The target is a bacterial nucleotidyltransferase domain-containing protein, or possibly one domain of it: MIDMGEERTAYTEALQRGVERLRRVLADMPEVRRVVLFGSYAAGRRDLATDLDVLVEMDSQLDFVMRTARLHQKLSLGVDLDLLVYTPAELAAMPESGLARRALAEGEVIYERDAAR

The starting binder is an antibody Fv with a heavy and a light chain: VH: DVQLQESGPSLVKPSQTLSLTCSVTGDSITSGFWSWIRKFPGNRLEYMGYVFASKHRIYNPSLKSRISITRDTSKNQYYLDLNSVTTEDTATYYCANTENFYWGQGTLVTVSA VL: DIVLTQSPATLSVTPGNSVSLSCRASQSVGNSVHWYQQKSHESPRLLIKYASTLESGIPSRFSGSGSGTDFTLSINSVETEDFGMYFCQQTQSEMFTFGGGTKLEIK

The site combines a hydrophobic patch around target Phe64 and Val65, strand residues Leu83, Leu84 and Tyr86, and the acidic Asp51, Asp53, Asp63 and Asp82. Binder residues are always marked heavy or light, and are numbered sequentially along each chain rather than by an antibody scheme. All structures and outcomes here are computed estimates, and none has been measured.

The starting design is our first baseline. What happens with alanine in place of heavy Ser31, in CDR-H1?

Prediction: The mutant is about level by the score, and the baseline stays. Serine only grazes target His72, whereas alanine rests against it. Elsewhere, heavy Glu99 gains contact with target Ala69 while light Phe96 loses target Phe64, so the small changes may cancel.

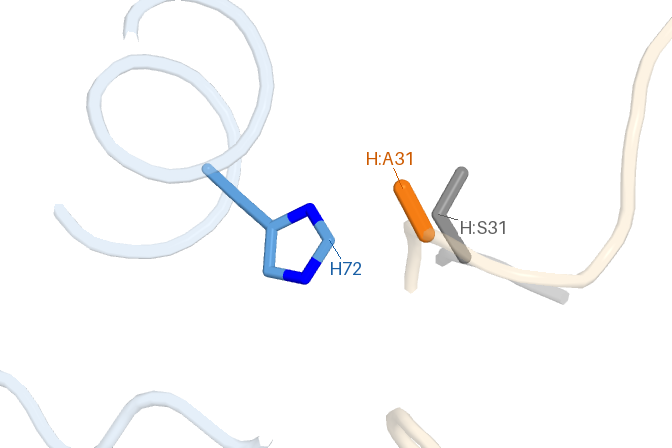
Alanine in place of heavy Ser31 beside target His72, with the old side chain gray, the new one orange and target residues blue. Throughout, dashed lines are the polar contacts of just the one model drawn; the discussion ignores those that don't recur across predictions.

What if we combine leucine in place of heavy Ser31, histidine in place of heavy Lys55 and methionine in place of light Glu94?

Prediction: This mutant is predicted to bind worse and is set aside. It cannot be placed reliably on the target, so we have only the old contacts to reason from. Heavy Lys55, in CDR-H2, forms salt bridges with target Asp51 and Asp53, which a mostly neutral histidine would struggle to keep. Light Glu94, in CDR-L3, hydrogen-bonds to target Tyr86, a job that suits methionine poorly. Either loss could matter, but no single substitution can be blamed.

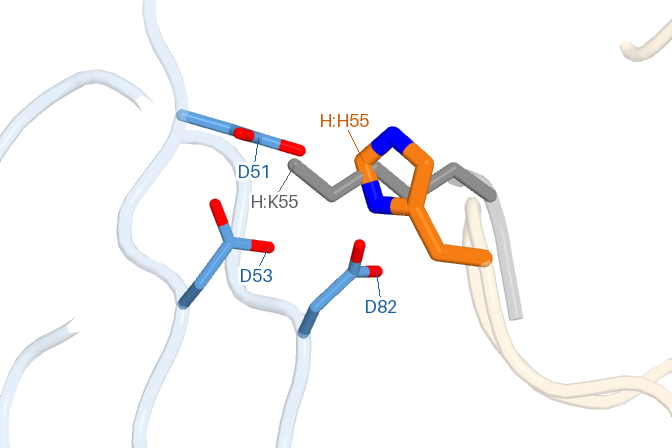
Histidine in place of heavy Lys55, with target Asp51, Asp53 and Asp82.

How does aspartate in place of heavy Glu99, in CDR-H3, fare?

Prediction: Computed binding is essentially unchanged, so glutamate stays. The substitution keeps the charge and shortens the side chain, and both residues merely brush target Val65.

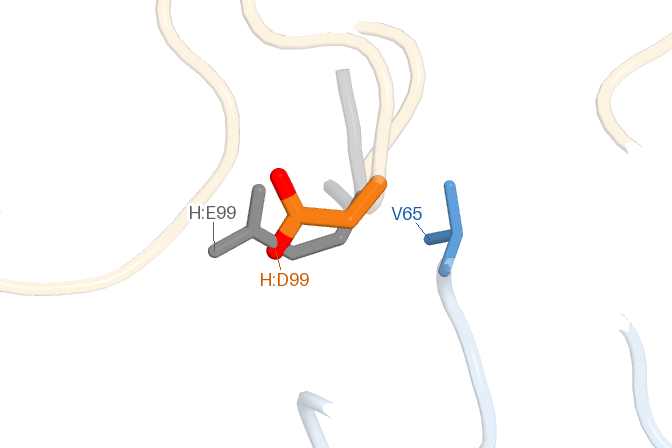
Aspartate in place of heavy Glu99, near target Val65.

What about threonine in place of heavy Ser54, in CDR-H2?

Prediction: The two are comparable by the score, and serine is retained. Threonine preserves the hydroxyl group and the hydrogen bonds to target Asp51 and Asp82. It also leans on target Asp80, but that added contact appears to count for little.

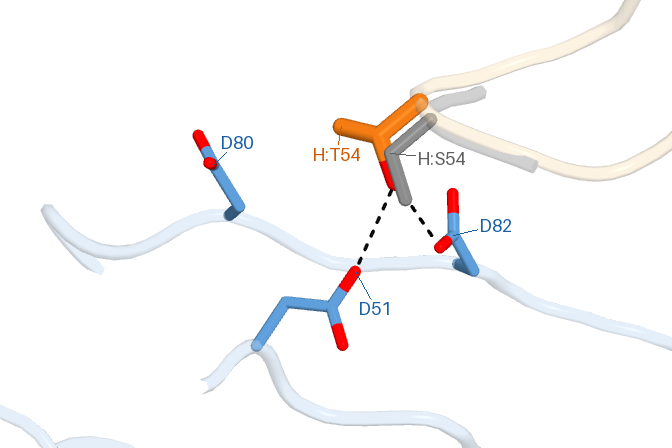
Threonine in place of heavy Ser54, among target Asp51, Asp80 and Asp82.

Suppose we put serine in place of heavy Phe33, in CDR-H1. What follows?

Prediction: The mutant is inferior by the score and is dropped. The phenylalanine ring lies against target Phe64, Val65 and Thr68. The mutant yields no trustworthy bound arrangement, but a small polar side chain presumably cannot cover this largely nonpolar stretch of helix.

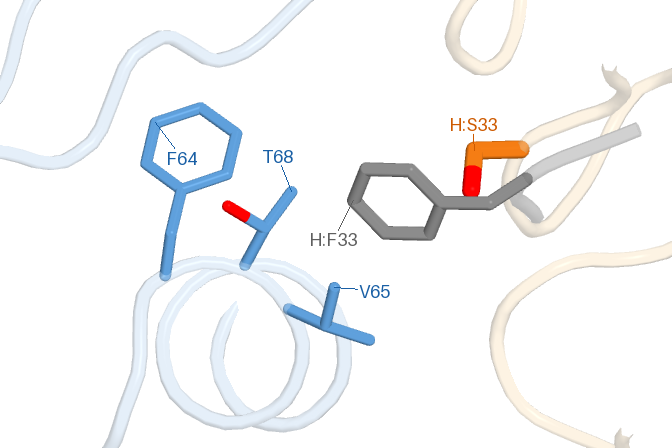
Serine in place of heavy Phe33, with target Phe64, Val65 and Thr68.

What would you expect from isoleucine in place of light Ser93, in CDR-L3?

Prediction: It is predicted to bind better and becomes the baseline. Serine scarcely reaches target Phe64, while isoleucine settles against target Tyr86, Glu90 and Met94. The larger nonpolar side chain probably buries surface that was going unused. CDR-H2 adjusts too: heavy Ser54, for example, trades its hydrogen bond to target Asp51 for one to Asp80.

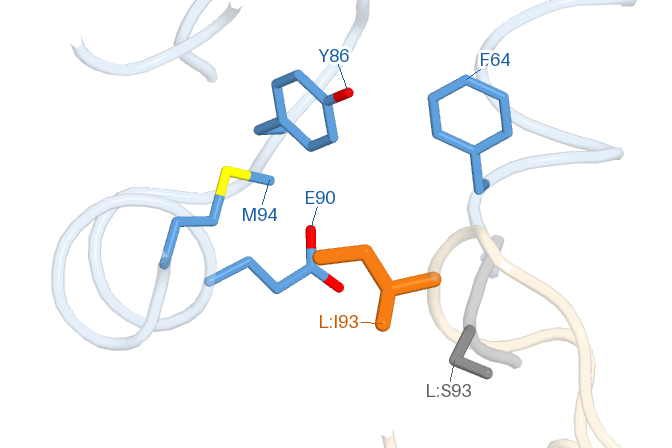
Isoleucine in place of light Ser93, with target Phe64, Tyr86, Glu90 and Met94.

Now take leucine in place of heavy Phe33, leucine in place of heavy Lys55 and glutamine in place of light Phe96. How do they do together?

Prediction: The mutant is predicted to bind far worse, and none of its substitutions is kept. In the baseline, both phenylalanines contact target Phe64 and Val65, and heavy Lys55 lies against target Asp51. The mutant's placement is too uncertain to read. Removing two rings from a hydrophobic patch and a positive charge from an acidic one could each be costly, but we cannot separate the effects.

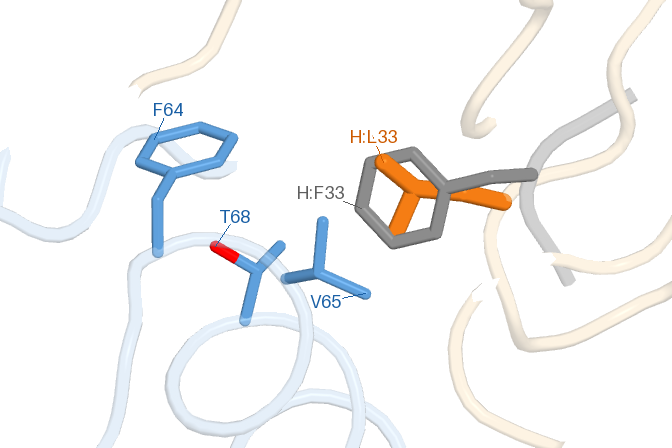
Leucine in place of heavy Phe33, with target Phe64, Val65 and Thr68.

What does phenylalanine in place of heavy His56, in CDR-H2, do?

Prediction: This mutant is superior by the score and is carried forward. Histidine makes hydrogen bonds with target Asp82 and the backbone of Leu83. Phenylalanine gives these up, stays against target Asp82 and reaches Phe38, Leu84 and Leu99, a nonpolar cluster that likely suits its ring. Heavy Phe52 also moves from target Thr68 and His72 to Phe64, Leu84 and Leu99, so the two rings share one hydrophobic surface.

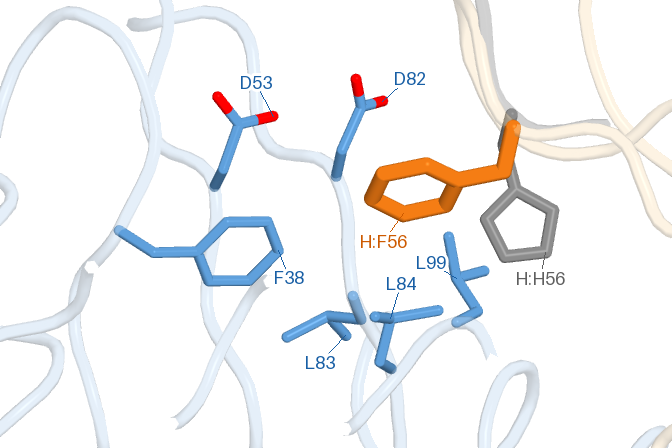
Phenylalanine in place of heavy His56, with the old binder laid onto the new pose beside target Phe38, Asp53, Asp82, Leu83, Leu84 and Leu99.

In the same loop, what about leucine in place of heavy Phe52?

Prediction: It is far inferior by the score, so phenylalanine stays. The ring spans target Phe64, Leu84 and Leu99, whereas leucine only skims Thr68 and Leu83. The salt bridge from heavy Lys55 to target Asp82 also goes, as does the contact of heavy Ile58 with target Leu99. Hydrophobicity alone seems insufficient here without the ring's size and shape.

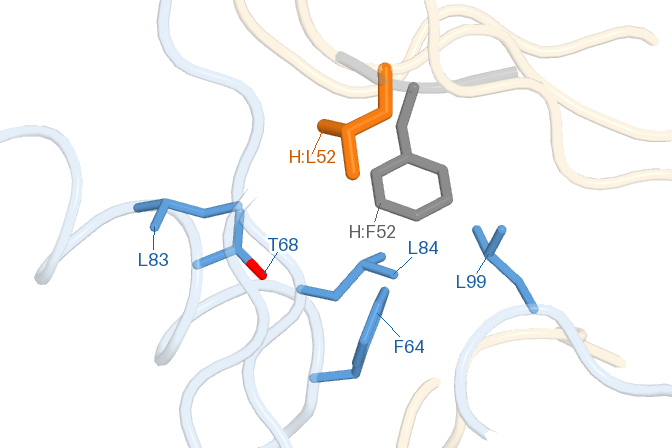
Leucine in place of heavy Phe52, with target Phe64, Thr68, Leu83, Leu84 and Leu99.

Turning to CDR-L1, what happens with tyrosine in place of light Ser32?

Prediction: The mutant is predicted to bind far worse and is discarded. Serine sits against target Asp63. Tyrosine keeps that contact and adds hydrogen bonds to the backbone of target Gln61 and Leu62. However, light Tyr50 loses its hold on target Asp63, and light Thr91 loses its backbone hydrogen bond with target Phe64. The bulky ring may displace interactions worth more than those it brings.

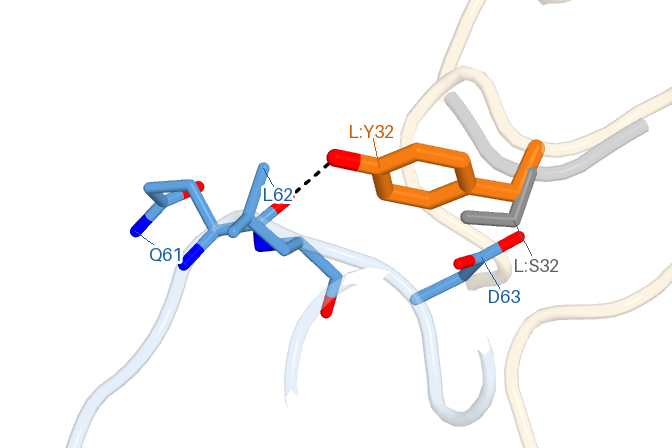
Tyrosine in place of light Ser32, with target Gln61, Leu62 and Asp63.

And aspartate in place of light Ser32?

Prediction: By the score this is also far inferior, and serine remains. No dependable model of the complex emerges, but a negative charge beside target Asp63 would plausibly be repelled. Together, the two mutants suggest that this position suits a small, uncharged residue.

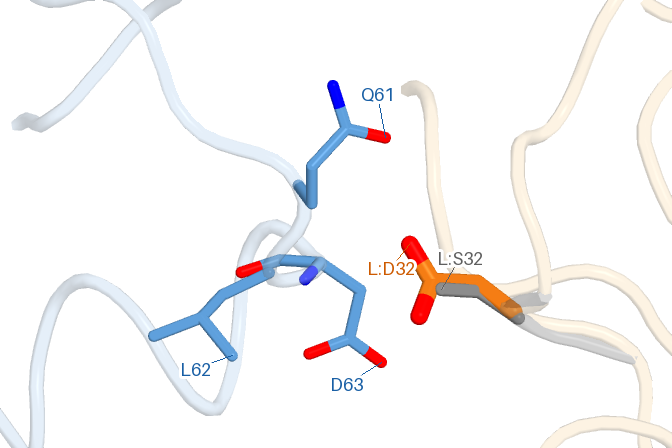
Aspartate in place of light Ser32, with the mutant laid onto the baseline's pose near target Gln61, Leu62 and Asp63.

What comes of isoleucine in place of light Phe96, in CDR-L3?

Prediction: It is predicted to bind about as well, leaving the baseline unchanged. Phenylalanine touches target Phe64 and Val65, while isoleucine finds no consistent partner. Heavy Phe33 and light Thr91 also lose interactions with target Phe64. The contacts do not explain why these losses are tolerated.

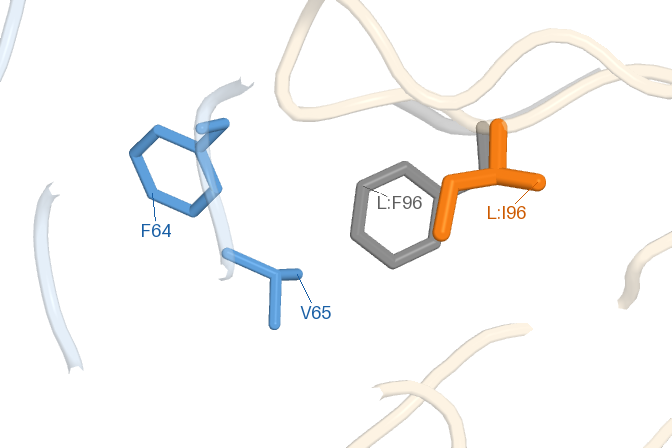
Isoleucine in place of light Phe96, with target Phe64 and Val65.

Consider valine in place of heavy Ile58, leucine in place of light Gly30 and methionine in place of light Phe96. What is their joint effect?

Prediction: The mutant is superior by the score, and all three substitutions enter the baseline. Heavy Val58, in CDR-H2, keeps isoleucine's contact with target Leu99. Light Leu30, in CDR-L1, reaches target Gln61, where glycine had no stable contact. Light Met96 makes only glancing contact with target Phe64 and Val65, and light Ser32 loses touch with target Asp63. The surface covered by the new leucine is a possible explanation, but none of these substitutions is tested alone.

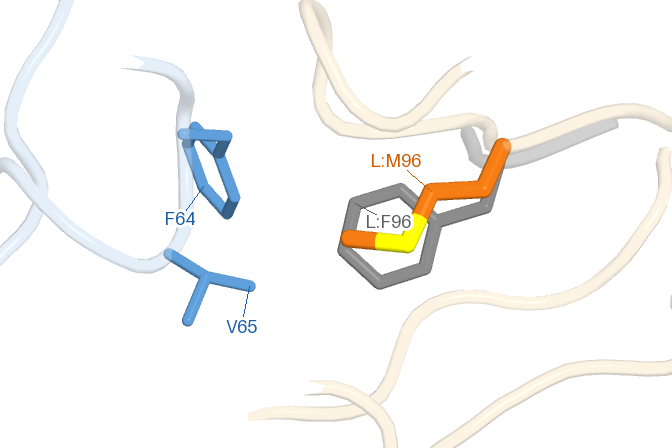
Methionine in place of light Phe96, with target Phe64 and Val65.

How does the design respond to valine in place of heavy Phe33?

Prediction: It is predicted to bind far worse, so the ring is kept. Of target Phe64, Val65 and Thr68, valine reaches only Val65, and the backbone hydrogen bond between light Thr91 and target Phe64 disappears. Since polar serine and nonpolar valine both fall short here, the breadth of the side chain probably matters.

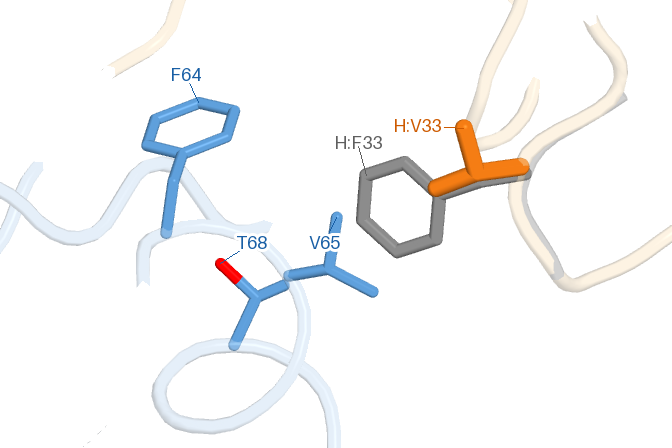
Valine in place of heavy Phe33, with target Phe64, Val65 and Thr68.

What about valine in place of light Thr91, in CDR-L3?

Prediction: The mutant is far inferior by the score and is not adopted. Threonine hydrogen-bonds to target Asp63 and pairs backbone to backbone with Phe64. Valine has nearly the same shape but no hydroxyl, and simply rests against target Asp63. Heavy Phe52 also leaves target Phe64, Leu84 and Leu99 for Thr68 and His72, suggesting that the hydroxyl helps align the wider interface.

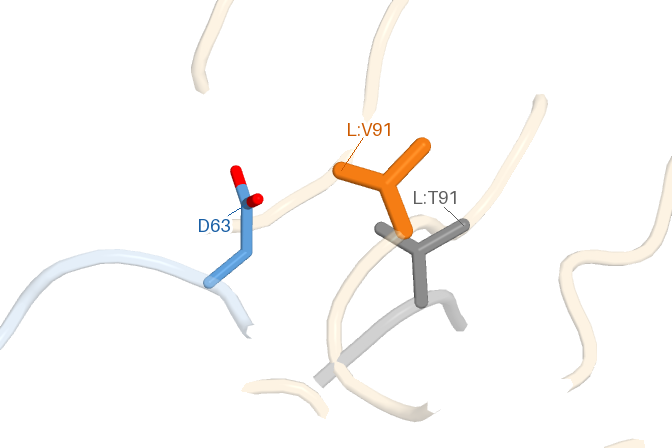
Valine in place of light Thr91, beside target Asp63.

What would lysine in place of light His34, in CDR-L1, do?

Prediction: This mutant is predicted to bind far worse, and histidine stays. Histidine hardly meets target Asp63, while lysine forms a salt bridge with it. But the binder shifts on the target, and heavy Phe52 again abandons target Phe64, Leu84 and Leu99. The new charge pair apparently fails to repay the lost hydrophobic packing.

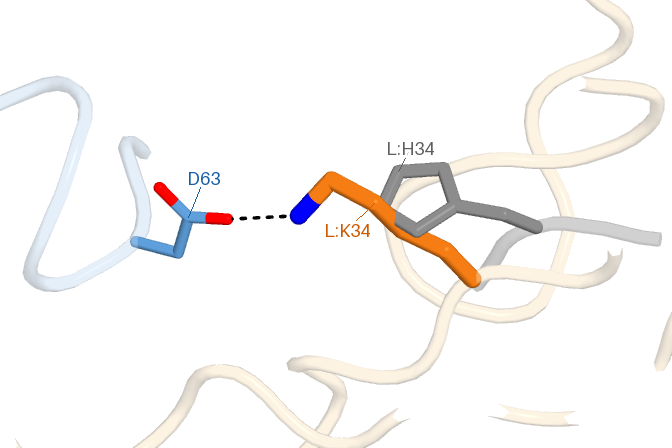
Lysine in place of light His34, beside target Asp63.

The best design overall carries heavy Phe56 and Val58 together with light Leu30, Ile93 and Met96: VH: DVQLQESGPSLVKPSQTLSLTCSVTGDSITSGFWSWIRKFPGNRLEYMGYVFASKFRVYNPSLKSRISITRDTSKNQYYLDLNSVTTEDTATYYCANTENFYWGQGTLVTVSA VL: DIVLTQSPATLSVTPGNSVSLSCRASQSVLNSVHWYQQKSHESPRLLIKYASTLESGIPSRFSGSGSGTDFTLSINSVETEDFGMYFCQQTQIEMMTFGGGTKLEIK

It is predicted to bind far better than the starting design, with moderate confidence in the modelled interface.

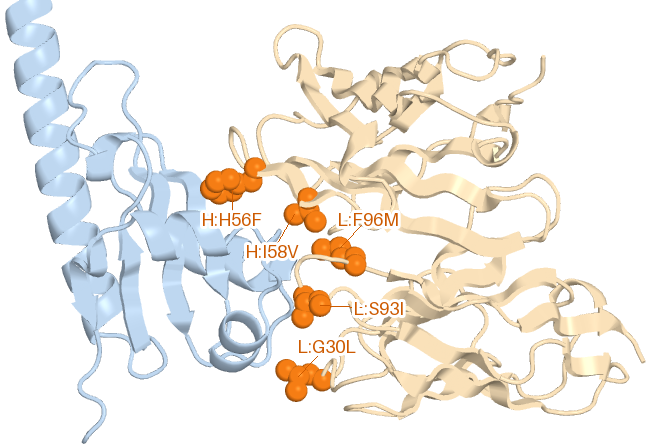
The whole final complex, with the target pale blue, the binder pale orange and the side chains that differ from the start as orange spheres.

So what does this target want from a binder? The predictions favor broad aromatic side chains on its hydrophobic surfaces: heavy Phe33 against target Phe64, Val65 and Thr68, and heavy Phe52 and Phe56 around target Leu84. They also favor a larger nonpolar residue, light Ile93, near target Glu90. Light Leu30, light Met96 and heavy Val58 are supported only as a group.

The acidic residues are best met by well-placed polar partners. Light Thr91 and Tyr50 hydrogen-bond to target Asp63, and heavy position 54 offers target Asp82 a hydroxyl from either serine or threonine. Heavy Lys55 forms salt bridges with target Asp51, Asp53 and Asp82, although its contribution is never isolated.

Heavy positions 31 and 99 and light position 96 tolerate the single substitutions tried. The predictions argue against shrinking heavy Phe33 or Phe52, removing the hydroxyl of light Thr91, putting bulk or negative charge at light Ser32, and placing lysine at light His34. Around target Asp63 especially, they favor preserving the existing fit over adding a contact that disturbs it.